The target is mS41, a small ribosomal subunit protein from Mortierellaceae fungi, and the starting binder is a 114-residue nanobody.

Target sequence: MNTTTVRCLARIPTGARSLHGGVSMKPVPAPRGSIQDPATFLTKIGRNSVQLADKFKSWDHLFTATTAEMKTEMALSIKQRRWILNWREKYRQGVDLYDIPLKPPKKKTK

Starting nanobody: QVQLQESGGGLVQAGGSLRLSCAASGSISNIDGMGWYRQAPGKQREFVAISADGQNVPAGSVKGRFTISRDNAKNTVYLQMNSLEPEDTAVYYCNVHDGYNNYWGQGTQVTVSA

The two are predicted to dock like this:
Amino acid sequence: MNTTTVRCLARIPTGARSLHGGVSMKPVPAPRGSIQDPATFLTKIGRNSVQLADKFKSWDHLFTATTAEMKTEMALSIKQRRWILNWREKYRQGVDLYDIPLKPPKKKTK
Amino acid sequence: QVQLQESGGGLVQAGGSLRLSCAASGSISNIDGMGWYRQAPGKQREFVAISADGQNVPAGSVKGRFTISRDNAKNTVYLQMNSLEPEDTAVYYCNVHDGYNNYWGQGTQVTVSA
């Protein structure tokens, strides 16, 4: 049974790096389900990322803001940038945020 | 199963204040966040403020004028709107997240006259 069909020919032609320093060239995914805006996205990825909700101007900006912009203009720490960059890429790849364990189970070990 | 009851909208002159309330009831056992969004005619719904993860975060466009607060015992979120401007005119929607589901209120009209 050949159920592992690879769709290898449908790709975005991305051979040019036209601009650097202001805008990400990766696709902006459509919002899915209950994740319709940066505030909800940042809530679901945890680590107090929702405190950054006012720094992202739009859904498009959440996915186009560059690492440089996050560092300098938005003053995000390296941990904040890595976390947001990681999860926005996972979201582009189709990962849903609804099942992320945002808080580990508490253990009372004293 | 979840019901959202919004109140506090209305007509106000520019420079005035309004306080919106939204109470969640029904089968909500674990609310992640509560917030406010608004939609003006011909525009997309936009974020106004959220109370989540122990933080109250207004949108940049309303920071300093709008304050969100939350009473977890009553599952109620409030939006205090001060220094209202005509561009704040919109239908304001309550939004409640319980980790897996997203619930919206019916909306309450806020109209700010010059």
């Amino acid at each position: 049974m050949n159920t592992t069909t690879v769709r290898c020919l449908a790709r975005i032609p991305t051979g040019a790096r036209s601009l650097h320093g202001g805008v990400s060239m990766k696709p902006v995914p459509a919002p899915r389900g209950s994740i319709q805006d940066p505030a909800t996205f940042l809530t679901k990825i945890g680590r107090n990322s929702v405190q950054l909700a006012d720094k992202f101007k739009s859904w498009d900006h959440l996915f186009t803001a560059t690492t440089a912009e996050m560092k300098t203009e938005m003053a995000l720490s390296i941990k904040q940038r890595r976390w947001i960059l990681n999860w926005r890429e996972k979201y582009r790849q189709g990962v849903d945020l609804y099942d992320i364990p945002l808080k580990p189970p508490k253990k009372k070990t004293k | 199963q979840v019901q959202l009851q919004e109140s506090g909208g209305g007509l106000v002159q520019a420079g005035g204040s309004l306080r919106l309330s939204c109470a969640a009831s029904g089968s909500i056992s674990n609310i992640d966040g509560m917030g406010w969004y608004r939609q003006a005619p011909g525009k997309q719904r936009e974020f106004v403020a959220i109370s989540a993860d122990g933080q109250n975060v207004p949108a940049g466009s309303v920071k300093g004028r709008f304050t969100i607060s939350r009473d977890n015992a009553k599952n109620t979120v409030y939006l205090q709107m001060n220094s209202l401007e005509p561009e704040d005119t919109a239908v304001y929607y309550c939004n409640v997240h319980d980790g897996y589901n997203n619930y919206w209120g019916q909306g309450t009209q806020v109209t700010v006259s010059a």

Numbering runs sequentially along each chain, without an antibody scheme. Every structure and binding outcome here is computed, not measured.

The nanobody's framework and CDR2 lie against a largely helical patch, including target Ala39, Val50 and Ala53. Binder Asp32 and Lys63 form salt bridges with target Lys44 and Asp54, while CDR3 reaches target Ser34 and Tyr98. Each mutant is built on, and compared with, the best design so far, the baseline.

## Mutant 1: three aromatics

Problem: Binder Asp53 and Asn102 hydrogen-bond to the backbone of target Asn48 and Ser34, respectively, and binder Tyr100 rests on target Tyr98. What do D53F, Y100W and N102Y do?

Solution: Computed binding goes down sharply, with no reliable pose. Bulky rings may suit these backbone sites poorly, though no single mutation can be blamed.

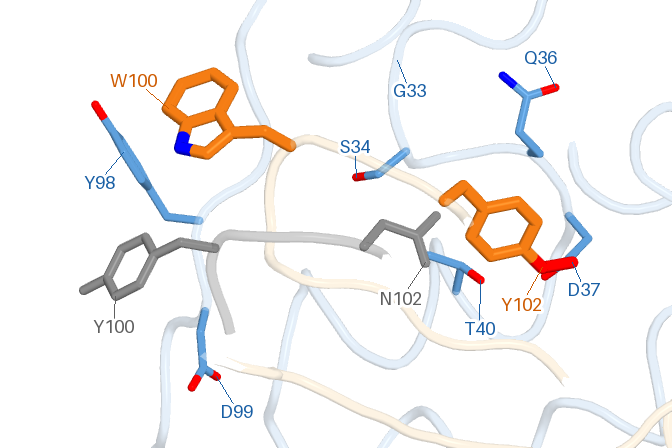
N102Y and Y100W near target Ser34, Gln36 and Tyr98, with old side chains gray, new ones orange and target residues blue. In every panel, a dashed line is a polar contact in that particular model; the text counts only contacts that most of the models share.

## Mutant 2: positions 50 and 59

Problem: Binder Ile50 packs against target Ala39, and binder Ala59 grazes target Asp54. How do I50D and A59Y fare?

Solution: The complex becomes uncertain, and computed binding goes far down. Burying a charge against alanine is probably costly, and tyrosine may crowd its neighbors.

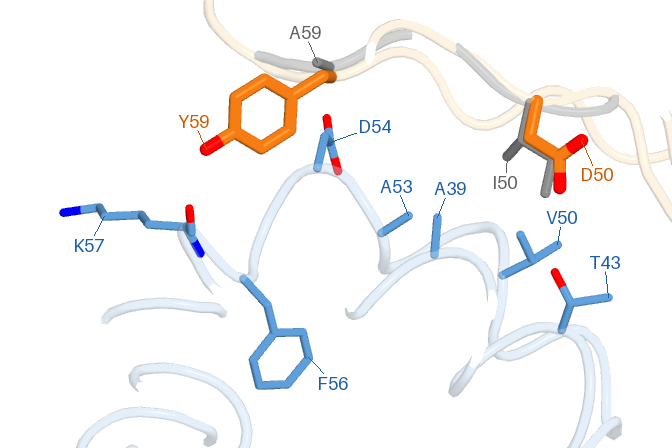
I50D and A59Y overlaid on the baseline pose, near target Ala39 and Asp54.

## Mutant 3: aliphatics in CDR2

Problem: Binder Gln55 lies against target Val50 and Gln51, which binder Val57 only brushes. What follows from Q55L and V57I?

Solution: Computed binding goes down steeply. No dependable pose emerges to explain why.

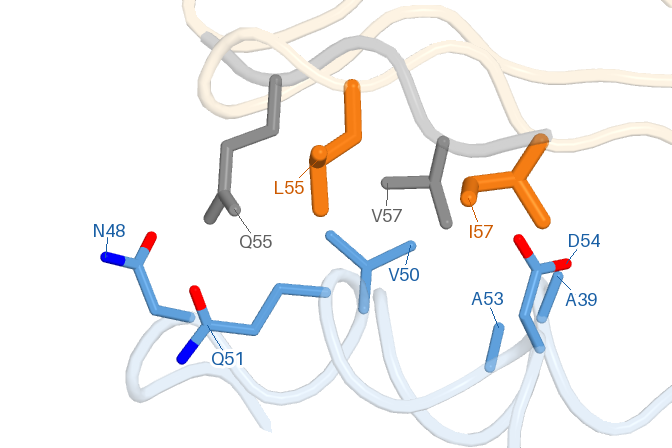
Q55L and V57I beside target Val50 and Gln51.

## Mutant 4: positions 50 and 97

Problem: Binder Ile50 covers target Ala39, while binder His97 skims target Thr40 and Lys44. What about I50T and H97E?

Solution: Again computed binding goes far down, without a credible pose. Both mutations add polarity where nonpolar contact may matter more.

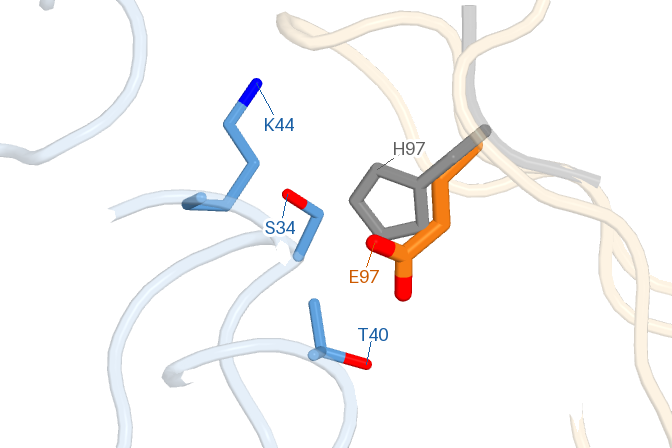
H97E placed on the baseline pose, near target Thr40 and Lys44.

## Mutant 5: across two loops

Problem: Binder Ile50, Asp53 and Tyr100 contact target Ala39, Asn48 and Tyr98, respectively. How does the target take I50F, D53Y and Y100I?

Solution: Computed binding goes down heavily, and the placement is unreliable. Two new rings may overfill the CDR2 surface.

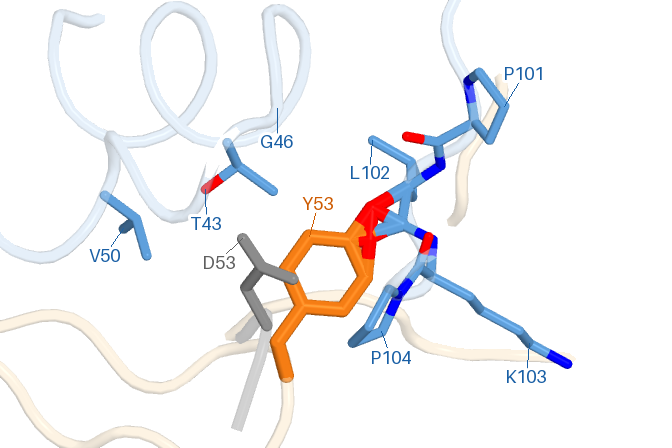
D53Y with target Thr43, Gly46 and Val50.

## Mutant 6: positions 53 and 55

Problem: Binder Asp53 bonds to the backbone of target Asn48, and binder Gln55 meets target Val50 and Gln51. What happens with D53N and Q55L?

Solution: Computed binding goes up, making this the baseline. Asn53 makes only light contacts, Leu55 packs against target Asn48 and Val50, and binder Val57 settles onto Val50. Shedding a charge beside this nonpolar patch may help. Evidently Q55L, also in mutant 3, can be tolerated.

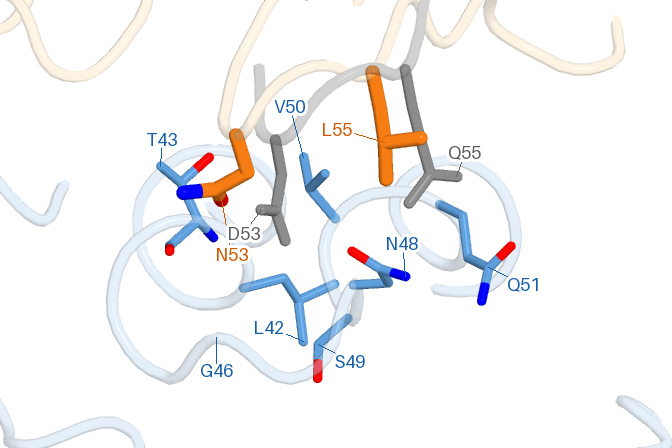
D53N and Q55L near target Thr43, Asn48 and Val50.

## Mutant 7: CDR2 and CDR3 together

Problem: Binder Leu55 touches target Asn48 and Val50, binder His97 sits on target Thr40 and Thr43, and binder Asn101 grazes target Ser34. What do L55Q, H97F and N101G bring?

Solution: Computed binding goes up, and all three carry forward. Gln55 and Phe97 keep their predecessors' partners, and binder Asn53 and Asp98 gain hydrogen bonds to target Thr43 and Ser34, although binder Val57 and Tyr100 lose packing. Phenylalanine may suit the threonine methyl groups, while glycine could let CDR3 bend.

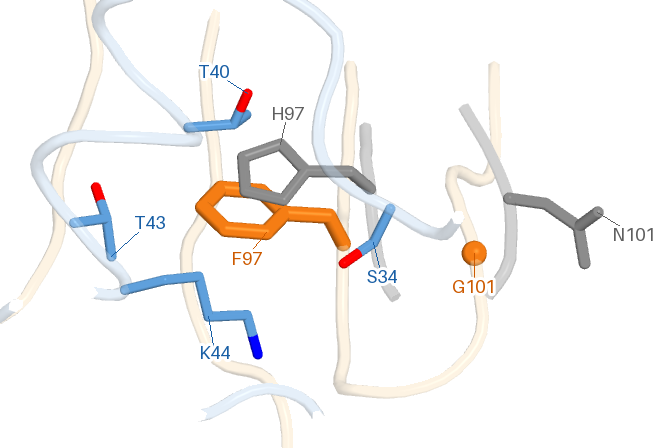
H97F and N101G with target Ser34, Thr40 and Thr43.

## Mutant 8: positions 28 and 99

Problem: Binder Ile28 has no lasting target contact, and binder Gly99 now only skims target Ser34 and Lys44. Do I28L and G99T matter?

Solution: Computed binding goes up, so both join the baseline. Thr99 packs against target Tyr98 and bonds through its backbone to target Ser34, while binder Lys63 loses its salt bridge. Leu28 stays off the interface, making threonine the likelier contributor.

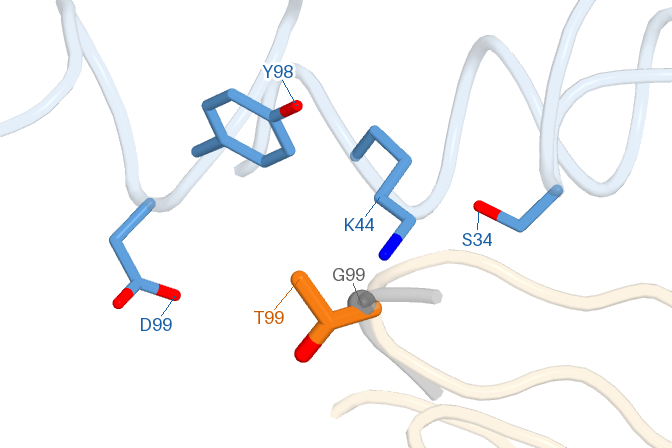
G99T among target Ser34, Lys44 and Tyr98.

## Mutant 9: two serines

Problem: Binder Asn53 bonds to the backbone of target Thr43, and binder Ala59 brushes target Asp54. What changes with N53S and A59S?

Solution: Computed binding holds about level, and the baseline stays. Both serines touch the target lightly, suggesting that the Asn53 hydrogen bond is dispensable.

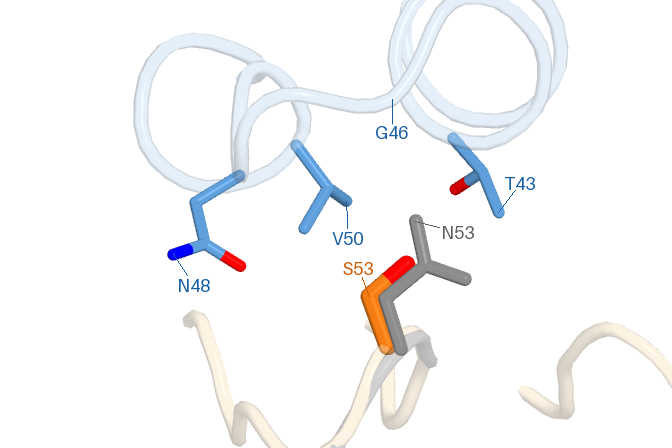
N53S near target Thr43, Asn48 and Val50.

## Mutant 10: beside the threonines

Problem: Binder Ala52 packs against target Thr43, and binder Asn95 just reaches target Thr40. How do A52E and N95Y turn out?

Solution: Computed binding goes down sharply, leaving no trustworthy pose. Either larger side chain could lack room against the helix.

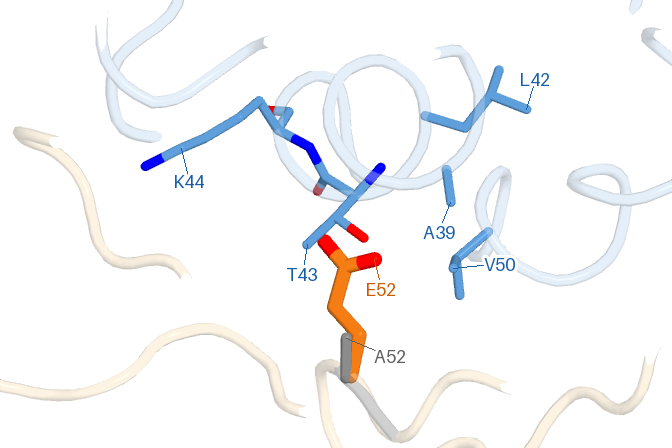
A52E superimposed on the baseline pose, near target Ala39 and Thr43.

## Mutant 11: positions 59 and 102

Problem: Binder Ala59 grazes target Asp54, while binder Asn102 bonds to target Ser34 and packs against it and Gln36. What comes of A59Y and N102H?

Solution: Computed binding goes a long way down. Tyr59 packs against target Asp54, and His102 keeps the Ser34 bond but no longer packs against Gln36. Binder Phe97 and Asp98 lose contacts with target Lys44, so the added bulk may shift the nanobody.

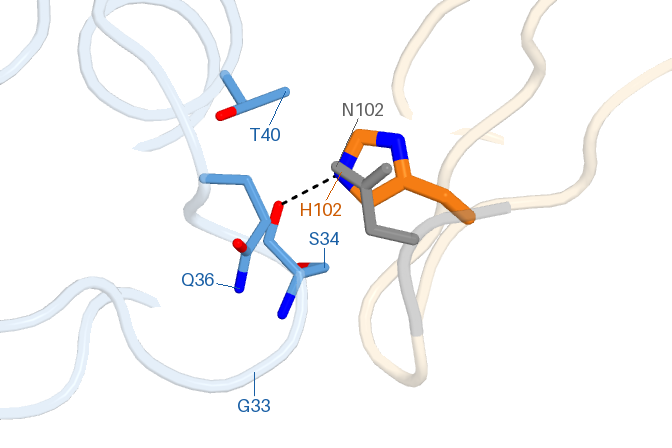
N102H beside target Ser34 and Gln36.

## Mutant 12: shorter side chains

Problem: Binder Gln55 contacts target Asn48 and Val50, and binder Phe97 spans target Thr40, Thr43 and Lys44. What is the effect of Q55N and F97V?

Solution: Computed binding goes down. Asn55 bonds to target Asn48 and Gln51, but Val97 reaches only Thr40, and CDR3 loses contacts with target Ser34 and Tyr98. The ring may have been bracing the loop.

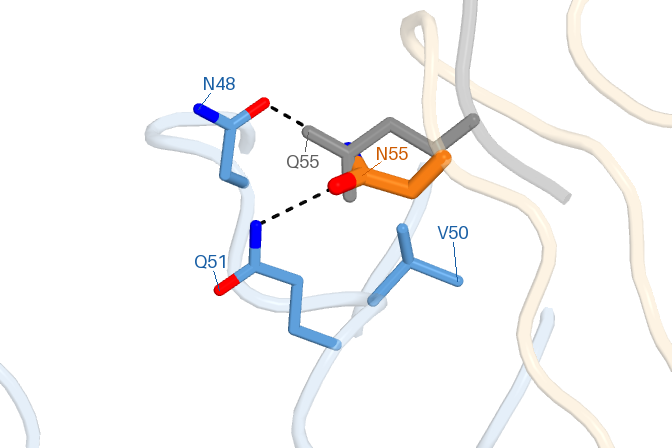
Q55N with target Asn48, Val50 and Gln51.

## Mutant 13: positions 95 and 99

Problem: Binder Asn95 skims target Thr40, and binder Thr99 links target Ser34 and Tyr98. Where do N95D and T99A lead?

Solution: Computed binding goes far down, with no convincing pose. Earlier baselines managed with glycine at 99, which casts some suspicion on the new charge at 95.

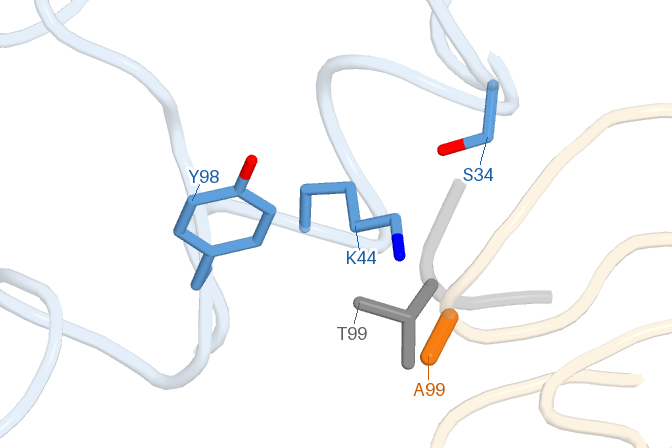
T99A laid onto the baseline pose, near target Ser34 and Tyr98.

## Mutant 14: within CDR3

Problem: Binder Phe97 covers target Thr40, Thr43 and Lys44, and binder Gly101 brushes target Ser34. How do F97I and G101A compare?

Solution: Computed binding goes down steeply. Both new residues keep those partners, yet binder Asp98 and Thr99 lose their bonds to target Ser34, and Thr99 slips off target Tyr98. As in mutant 12, loop shape may be the issue.

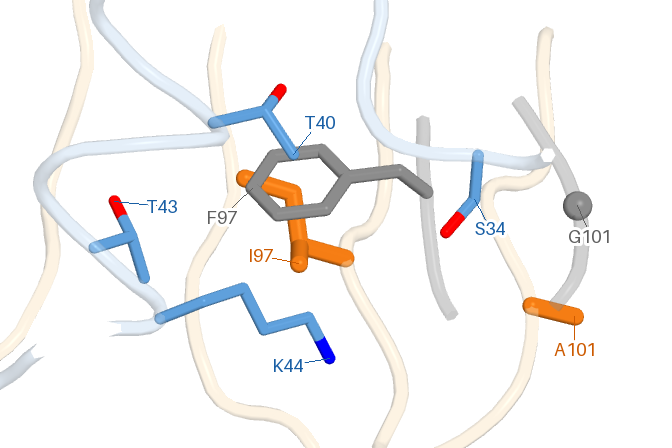
F97I and G101A near target Ser34, Thr40, Thr43 and Lys44.

## Mutant 15: positions 32 and 101

Problem: Binder Asp32 forms a salt bridge with target Lys44, and binder Gly101 lies lightly against target Ser34. What do D32F and G101P do?

Solution: Computed binding goes down by a wide margin. Neither new residue holds a target contact, and CDR3 loses two backbone hydrogen bonds, though binder Lys63 regains its salt bridge. The missing charge and proline's rigidity are both plausible causes.

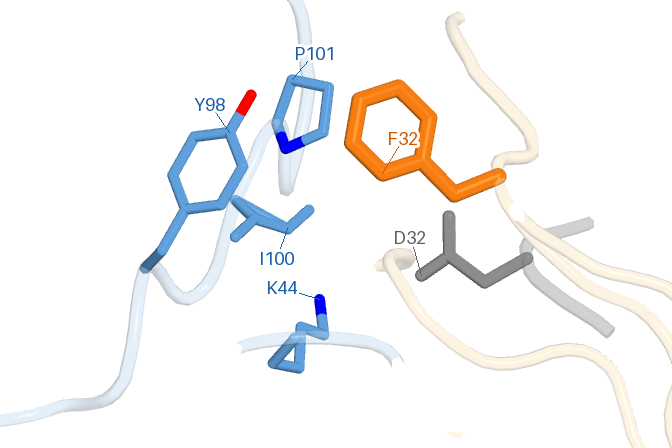
D32F with target Lys44 and Tyr98.

## Mutant 16: positions 58 and 99

Problem: Binder Pro58 grazes target Asp54, while binder Thr99 bonds to target Ser34 and leans on target Tyr98. What happens with P58V and T99R?

Solution: Computed binding goes up, and both are kept. Val58 remains peripheral. Arg99 packs against target Tyr98 and bonds to it through the backbone, and binder Asp32 and Asp98 now engage it too. Gathering around this ring may outweigh lost contacts with target Ser34, Asp37 and Lys44.

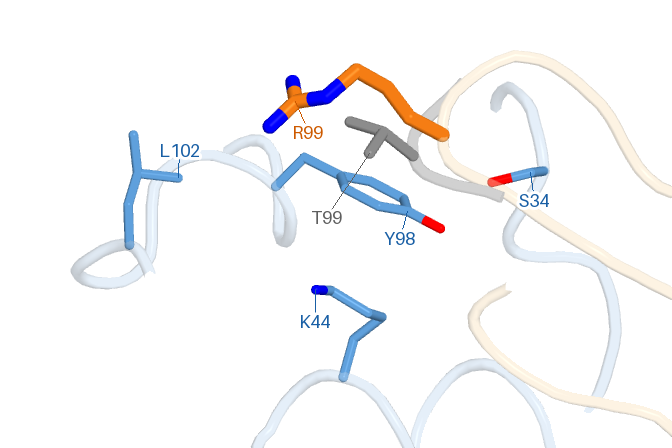
T99R near target Ser34, Lys44 and Tyr98.

## What the target wants

Mutant 16 is the best design, carrying I28L, D53N, P58V, H97F, G99R and N101G. Its computed binding is far above the start's, with a confidently predicted interface.

Final nanobody: QVQLQESGGGLVQAGGSLRLSCAASGSLSNIDGMGWYRQAPGKQREFVAISANGQNVVAGSVKGRFTISRDNAKNTVYLQMNSLEPEDTAVYYCNVFDRYGNYWGQGTQVTVSA

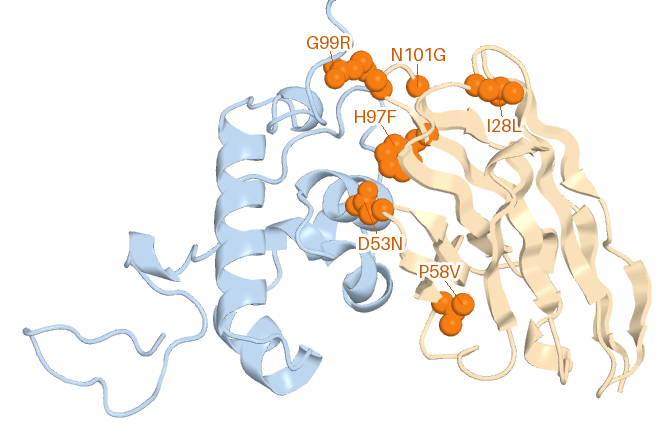
The final complex, with the target pale blue, the binder pale orange and mutated side chains as orange spheres.

The predictions favor nonpolar cover for target Ala39, Val50 and Ala53, supplied by binder Phe47, Ile50 and Val57, and a phenylalanine at 97 across target Thr40, Thr43 and Lys44. Around this core, they favor binder Asp32 paired with target Lys44, Arg99 against target Tyr98, and Asn102 at target Ser34 and Gln36. Binder position 53 suits a small, neutral polar residue, 55 accommodates glutamine, and 101 appears to prefer glycine.

They disfavor aromatics at binder positions 53, 59 and 102, acids at 50, 52, 95 and 97, and branched aliphatics in place of Phe97. Since every mutant combines mutations, these preferences remain inferences.